# Shaping a minibinder against an AsnC/Lrp ligand-binding domain

The target was an AsnC/Lrp ligand-binding domain-containing transcription regulator from candidate division MSBL1, possibly just one domain of it.

Target sequence: MVIFAGALFLINTRSNATKDVFDSIGNQKGIQKTEMLTGPHDIMALAKTKDMREIKHKLIREIRSIKGVKKTITCLFIEYGSCEATTPPNWMKC

Starting minibinder: SDDSWRKDILMAIRQLLRKLRAMVKAGESEEDIEEVASAIRQAAKFVSPKNRKEIERELKEIMEEVKKNAQ

The predicted pose of the binder on its target:
Amino acid sequence: MVIFAGALFLINTRSNATKDVFDSIGNQKGIQKTEMLTGPHDIMALAKTKDMREIKHKLIREIRSIKGVKKTITCLFIEYGSCEATTPPNWMKC
Amino acid sequence: SDDSWRKDILMAIRQLLRKLRAMVKAGESEEDIEEVASAIRQAAKFVSPKNRKEIERELKEIMEEVKKNAQ
């Protein structure tokens, strides 16, 4: 059984900061995907790692600290190596 | 190539839906509930059309409950 910790970030940025924030997030270790959005949120980012503490204690703080980030929604999730028939554990901070 | 992260986004959306349902049951503010619902709508654009339709249907049902509980 392999456990991965993941996070989905929905991010709002200051005006004229979106590209710089996008690039900064994409440079963060553990970020697998970033996308520009056209809705109320400006950026979506997906992180995945084998170490949940890296996400909870390091990555979330680093993203919130990027110049130009105004607001974040973070959804933490756990993925087990085979979760076809199982419900993932509840995510208390989502 | 890109198929694995699409599955990861689907997993995250399912957790957001669970969070949203819990927020509704807990009577959290409509502003906080709509913020999570908006996050789900945005993320759903990156999953398969089949999964997106299912997510949007479930989200509509939850949001109808919110309006009902607000009265």

The target's site lay mostly on strands, where Leu8, Leu10, Met44, Leu46, Ile73, Cys75 and Phe77 offered a nonpolar surface. It also included the charged Lys48, Lys71 and Glu79, and a loop spanning Leu37 to His41. The 71-residue binder met it with helices 1 and 2.

Every shift in binding below, like every structure, came from computation and was never measured. Each candidate was made from and compared with the parent, the best design up to that point.

## Candidate 1

The binder's Gln15 went to Ala, Glu35 to Met and Gln42 to Asp. Gln15 had grazed the target, Glu35 had formed a salt bridge with target Lys71, and Gln42 had hydrogen-bonded to the backbone of target Gly39. The swaps were predicted to impair binding. No reliable pose emerged, though losing those polar links may have contributed.

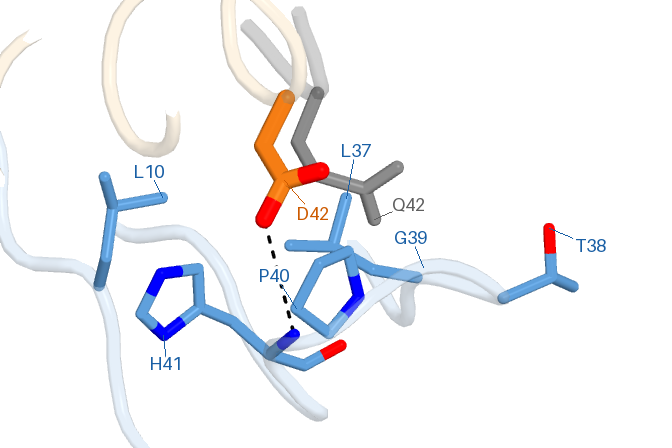
Gln42 to Asp by target Gly39 and His41, with the old side chain gray, the new one orange and target residues blue. Dashes in these pictures mark polar contacts in a single prediction; a bond that most other predictions lack is treated as absent in the text.

## Candidate 2

Met11 became Ile, Gln42 became Ser and Lys68 became Arg. Met11 had rested on target Phe77 and Glu79 and Gln42 on target Gly39, while Lys68, in helix 3, had no lasting contact.

This set was predicted to improve binding and became the parent. Ile11 kept methionine's partners, Ser42 hydrogen-bonded to target His41, Ala39 reached target Ile73, and Lys45 bonded to the backbone of target Thr38. The shorter serine may have let helix 2 settle closer, but no swap was tested alone.

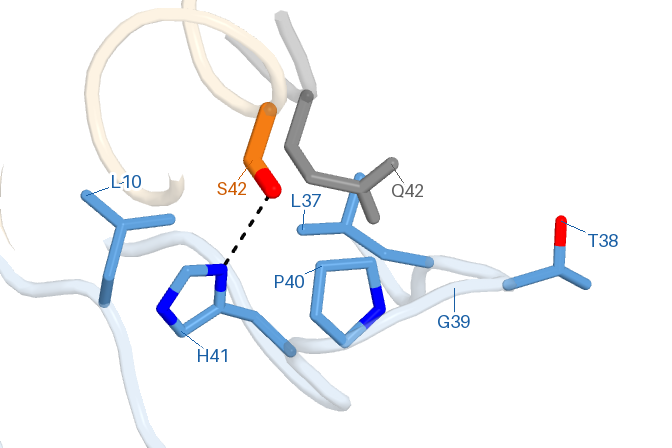
Gln42 to Ser, with target Leu10, Gly39 and His41.

## Candidate 3

The swaps were Asp8 to Ile, Ile11 to Lys and Ser42 to Glu. Asp8 had paired with target Lys48, Ile11 had covered target Phe77, and Ser42 had bonded to target His41. Binding was predicted to be severely impaired. The binder could not be placed with confidence, and removing the salt bridge was one plausible cause.

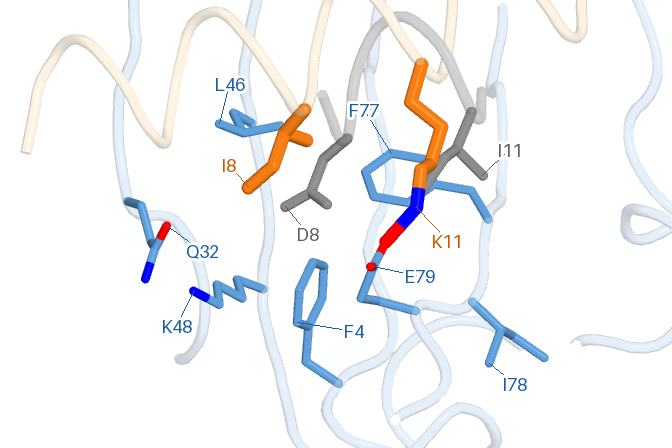
Asp8 to Ile and Ile11 to Lys, near target Lys48, Phe77 and Glu79.

## Candidate 4

Ala39, which sat in helix 2 against target Leu10 and Ile73, became Met. This was predicted to impair binding. Methionine reached on to target Thr74 and Cys75, but binder Ser42 lost its packing against target His41, suggesting that the added bulk disturbed the neighboring fit.

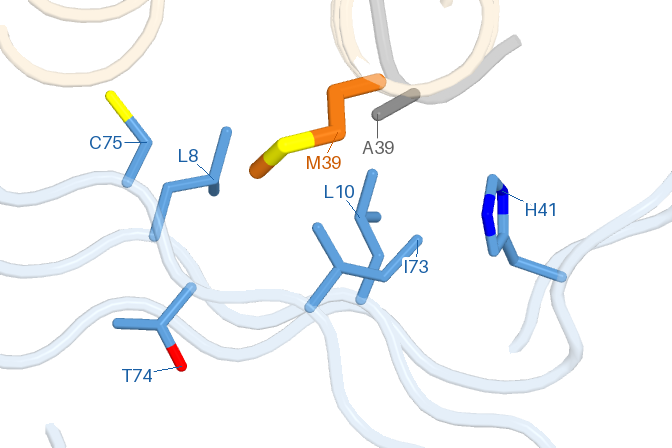
Ala39 to Met among target Leu10, Ile73, Thr74 and Cys75.

## Candidate 5

Ile11 went to Val and Phe46 to Tyr. Ile11 had touched target Phe77 and Glu79, and Phe46 had lain across target Glu35, Leu37 and Met44. The pair was predicted to impair binding greatly and gave no dependable pose. Valine may have covered too little, or tyrosine's hydroxyl may have been hard to bury.

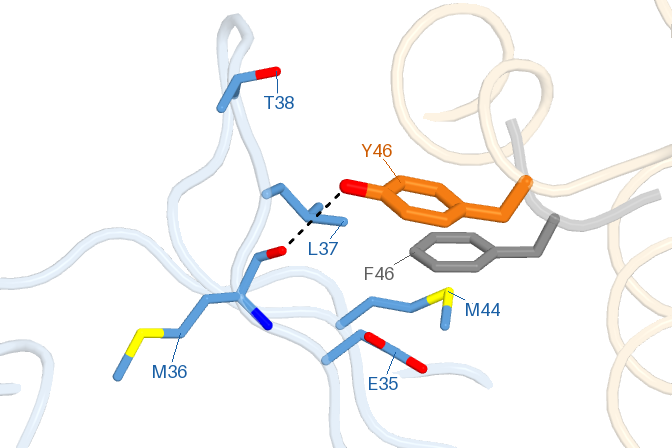
Phe46 to Tyr beside target Glu35, Leu37 and Met44.

## Candidate 6

Ala39, facing target Leu10 and Ile73, was swapped to Ile. The prediction was sharply impaired binding, with no trustworthy placement. Isoleucine branches close to the backbone and probably could not fit where the helix approached the strands.

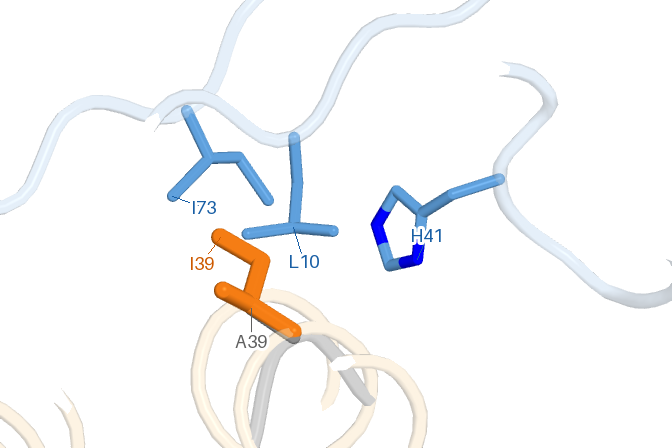
Ala39 to Ile, laid onto the parent's pose, with target Leu10, His41 and Ile73.

## Candidate 7

Ala12 became Val and Ser42 became Ala. Ala12 had nestled against target Leu8 and Phe77, and Ser42 had bonded to target His41. Together they were predicted to impair binding heavily. The pose was uncertain, so crowding at position 12 and loss of the serine hydroxyl both remained possible causes.

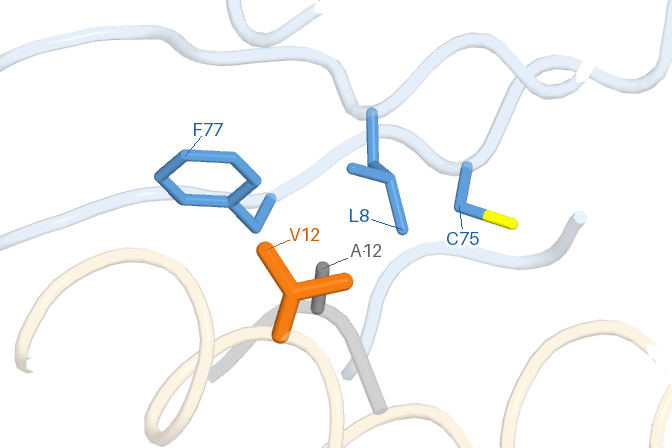
Ala12 to Val by target Leu8, Cys75 and Phe77.

## Candidate 8

Ile9, in helix 1 against target Met44, was swapped to Val. This was predicted to improve binding and was carried forward. Valine only brushed target Leu8 and Met44, while binder Trp5 gained contact with Met44. Removing one carbon may have made room for the large indole ring to settle.

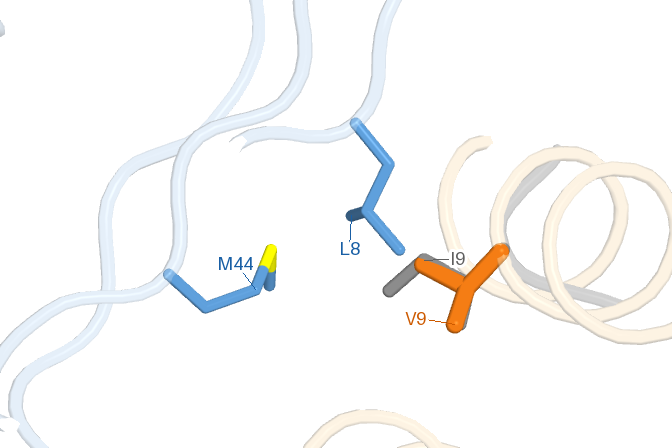
Ile9 to Val beside target Leu8 and Met44.

## Candidate 9

Ala39 to Met was combined with Lys45 to Leu. Ala39 had touched target Ile73, and Lys45 had bonded to the backbone of target Thr38. Predicted binding was greatly impaired. Met39 again spread toward target Cys75, Ser42 lost its bond to target His41, and Leu45 merely skimmed the loop. Helix 2 had probably lost useful anchoring, although binder Ser38 now bonded to His41.

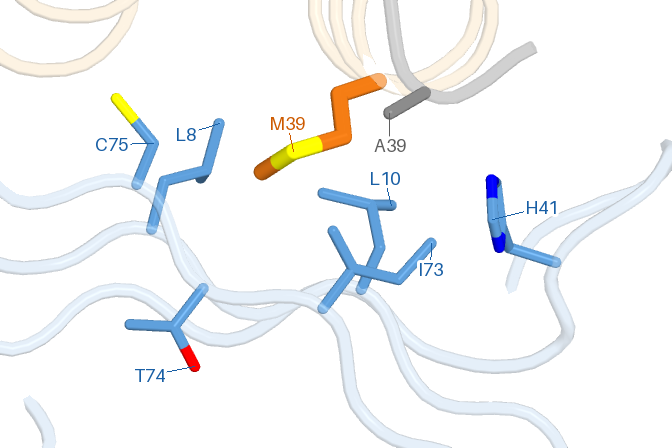
Ala39 to Met, with target Leu10, His41, Ile73 and Cys75.

## Candidate 10

Leu16, which leaned on target Cys75, became Met, and Val36, with no stable target contact, became Ile. The pair was predicted to improve binding, giving a new parent. Met16 stayed on Cys75 and binder Gln15 joined it, while Ile36 remained off the interface. A more flexible side chain at 16 or better packing within the binder could have been responsible.

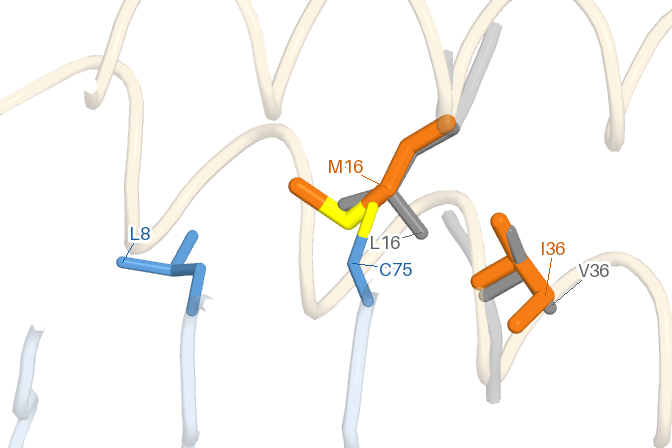
Leu16 to Met and Val36 to Ile, with target Leu8 and Cys75.

## Candidate 11

Ile11 went to Glu and Ser38 to Arg. Ile11 had contacted target Phe77 and Glu79, whereas Ser38 had grazed target Pro40 and His41. These swaps were predicted to impair binding severely. Glu11 kept Phe77 but left Glu79, perhaps through charge repulsion. Arg38 hardly met the target, and binder Gln15 lost target Cys75.

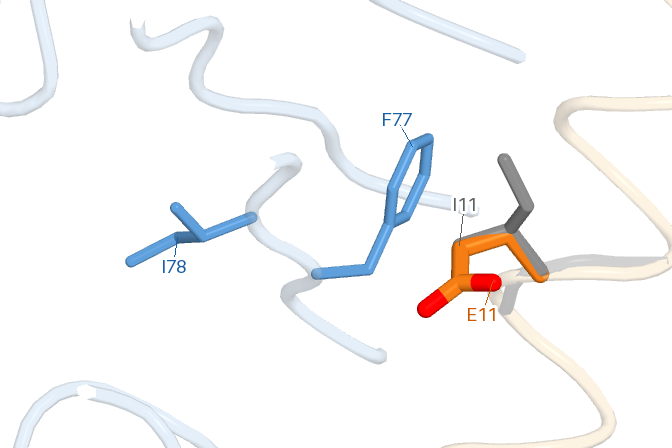
Ile11 to Glu near target Phe77 and Ile78, with the parent laid onto the new pose.

## Candidate 12

Asp8 became Glu, Ala43 became Val and Lys45 became Gln. On the target, Asp8 had paired with Lys48, Ala43 had brushed Leu8 and Lys45 had bonded to Thr38. The combination was predicted to impair binding.

Glu8 kept the salt bridge, and Val43 pressed against target Leu8, Leu10 and Met44. However, the hydrogen bonds to target Thr38 and His41 disappeared, and the added nonpolar contact apparently did not compensate.

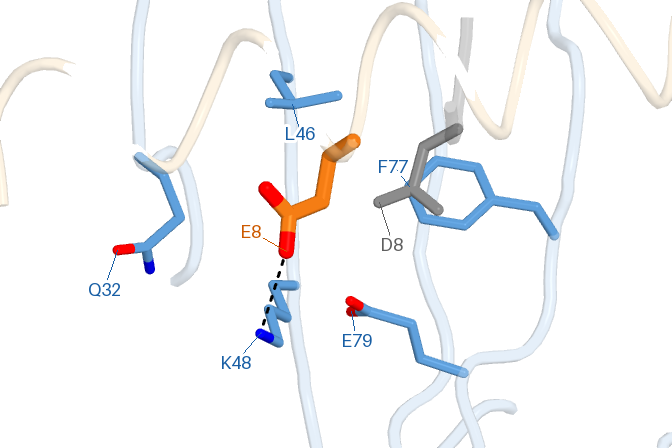
Asp8 to Glu among target Leu46, Lys48, Phe77 and Glu79.

## Candidate 13

In helix 2, Glu35 went to Tyr, Ser38 to His and Ala43 to Met. Binder Glu35 had engaged target Lys71 and Ile73, while the others made only glancing contact. Binding was predicted to be strongly impaired, and no convincing pose was found. The lost charge pair and the added bulk were both plausible causes.

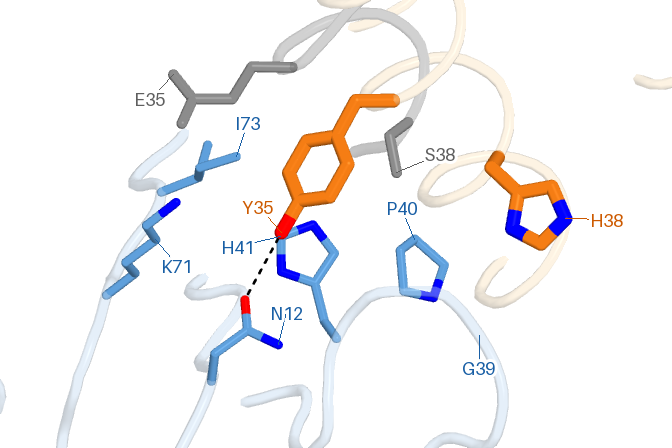
Binder Glu35 to Tyr and Ser38 to His, near target His41, Lys71 and Ile73.

## Candidate 14

Val9 became Tyr and Ala43 became Glu. Both had lightly touched target Leu8, and Val9 also target Met44 and Leu46. The swaps were predicted to impair binding greatly. The pose was unresolved, but a large ring and a charge probably suited this close, nonpolar patch poorly.

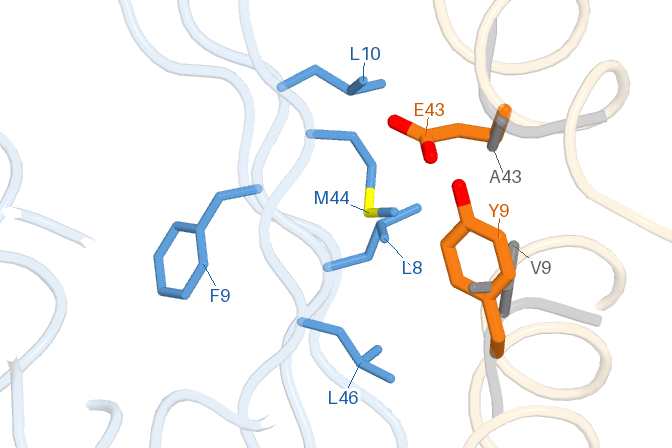
Val9 to Tyr and Ala43 to Glu, laid onto the parent's pose, with target Leu8, Met44 and Leu46.

## Candidate 15

Val9, loosely against target Leu8, Met44 and Leu46, went to Met, and Ala39, on target Ile73, went to Ile. A large impairment of binding was predicted. Met9 engaged those neighbors more fully and Ile39 met target Leu10 and Cys75, but the binder shifted. Trp5 left target Met44, and Asp8 left target Leu46 and Phe77, as though the larger side chains had displaced the helices.

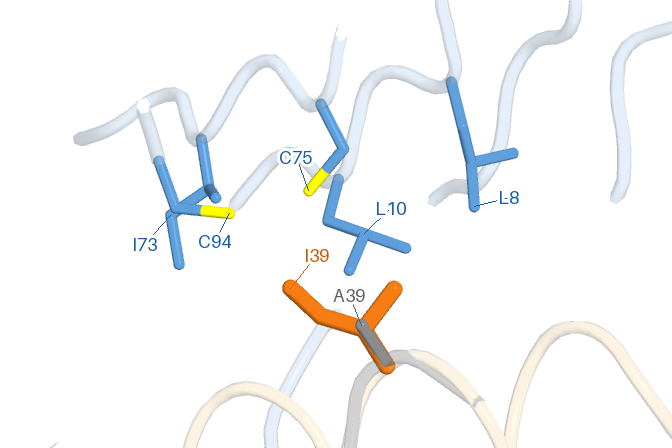
Ala39 to Ile by target Leu10, Ile73 and Cys75, with the parent laid onto the new pose.

## Candidate 16

The binder's Trp5 became Thr, Gln15 became Tyr and Glu35 became Leu. On the target, Trp5 had covered Lys33 and Met44, Gln15 had touched Cys75, and the glutamate had paired with Lys71. This set was predicted to impair binding severely and yielded no credible placement. Losing both the indole and the salt bridge may have been too costly.

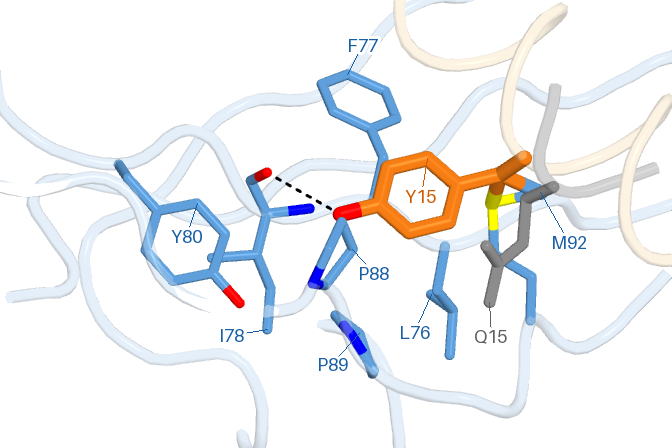
Gln15 to Tyr near target Leu76, Phe77 and Ile78.

## Candidate 17

The swaps were Val9 to Ala, Gln15 to Arg and Phe46 to Thr. Val9 had grazed target Met44, Gln15 had met target Cys75, and Phe46 had spanned target Glu35, Leu37 and Met44. Binding was predicted to be heavily impaired. Ala9 no longer reached Met44, Thr46 lost Leu37, and Arg15 moved to target Phe77. Thinner nonpolar coverage may have outweighed new hydrogen bonds to the target's loop.

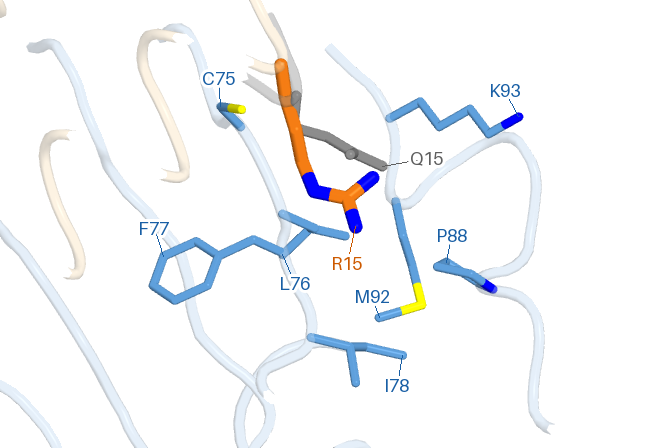
Gln15 to Arg beside target Cys75, Phe77 and Ile78.

## Candidate 18

Ile11, resting on target Phe77 and Glu79, became His. This swap was predicted to impair binding. Histidine kept both partners, but binder Gln15 lost target Cys75. The polar ring probably matched Phe77 less well than isoleucine had.

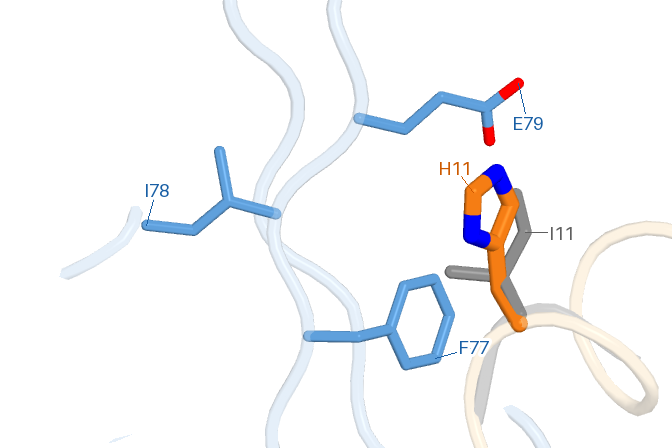
Ile11 to His, with target Phe77, Ile78 and Glu79.

## The final design and what the target wants

Candidate 10 was the best overall, with greatly improved predicted binding over the start and a confidently modelled interface. It carried Ile9 to Val, Met11 to Ile, Leu16 to Met, Val36 to Ile, Gln42 to Ser and Lys68 to Arg.

Final sequence: SDDSWRKDVLIAIRQMLRKLRAMVKAGESEEDIEEIASAIRSAAKFVSPKNRKEIERELKEIMEEVKRNAQ

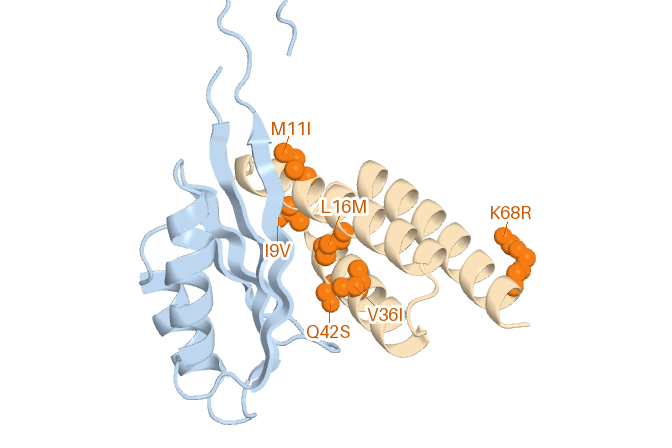
The final complex, with the target pale blue, the binder pale orange and side chains changed from the start as orange spheres.

The predictions favored closely fitted nonpolar side chains: binder Trp5 and Phe46 on target Met44, Ile11 and Ala12 on target Phe77, and Met16 on target Cys75. Single swaps gave the clearest evidence, favoring Val over Ile at position 9, Ile over His at 11, and Ala over Met or Ile at 39.

Around this core, they favored acids at binder positions 8 and 35, facing target Lys48 and Lys71, and hydrogen bonds from Ser42 and Lys45 to target His41 and Thr38. These positions were only changed in combinations, so their individual worth remained uncertain.

The predictions argued against bulk at binder position 39 and, less directly, against bulk at 12 and 43, charge at 11 and replacing Phe46. Larger side chains often gained local contact while the binder lost its fit elsewhere.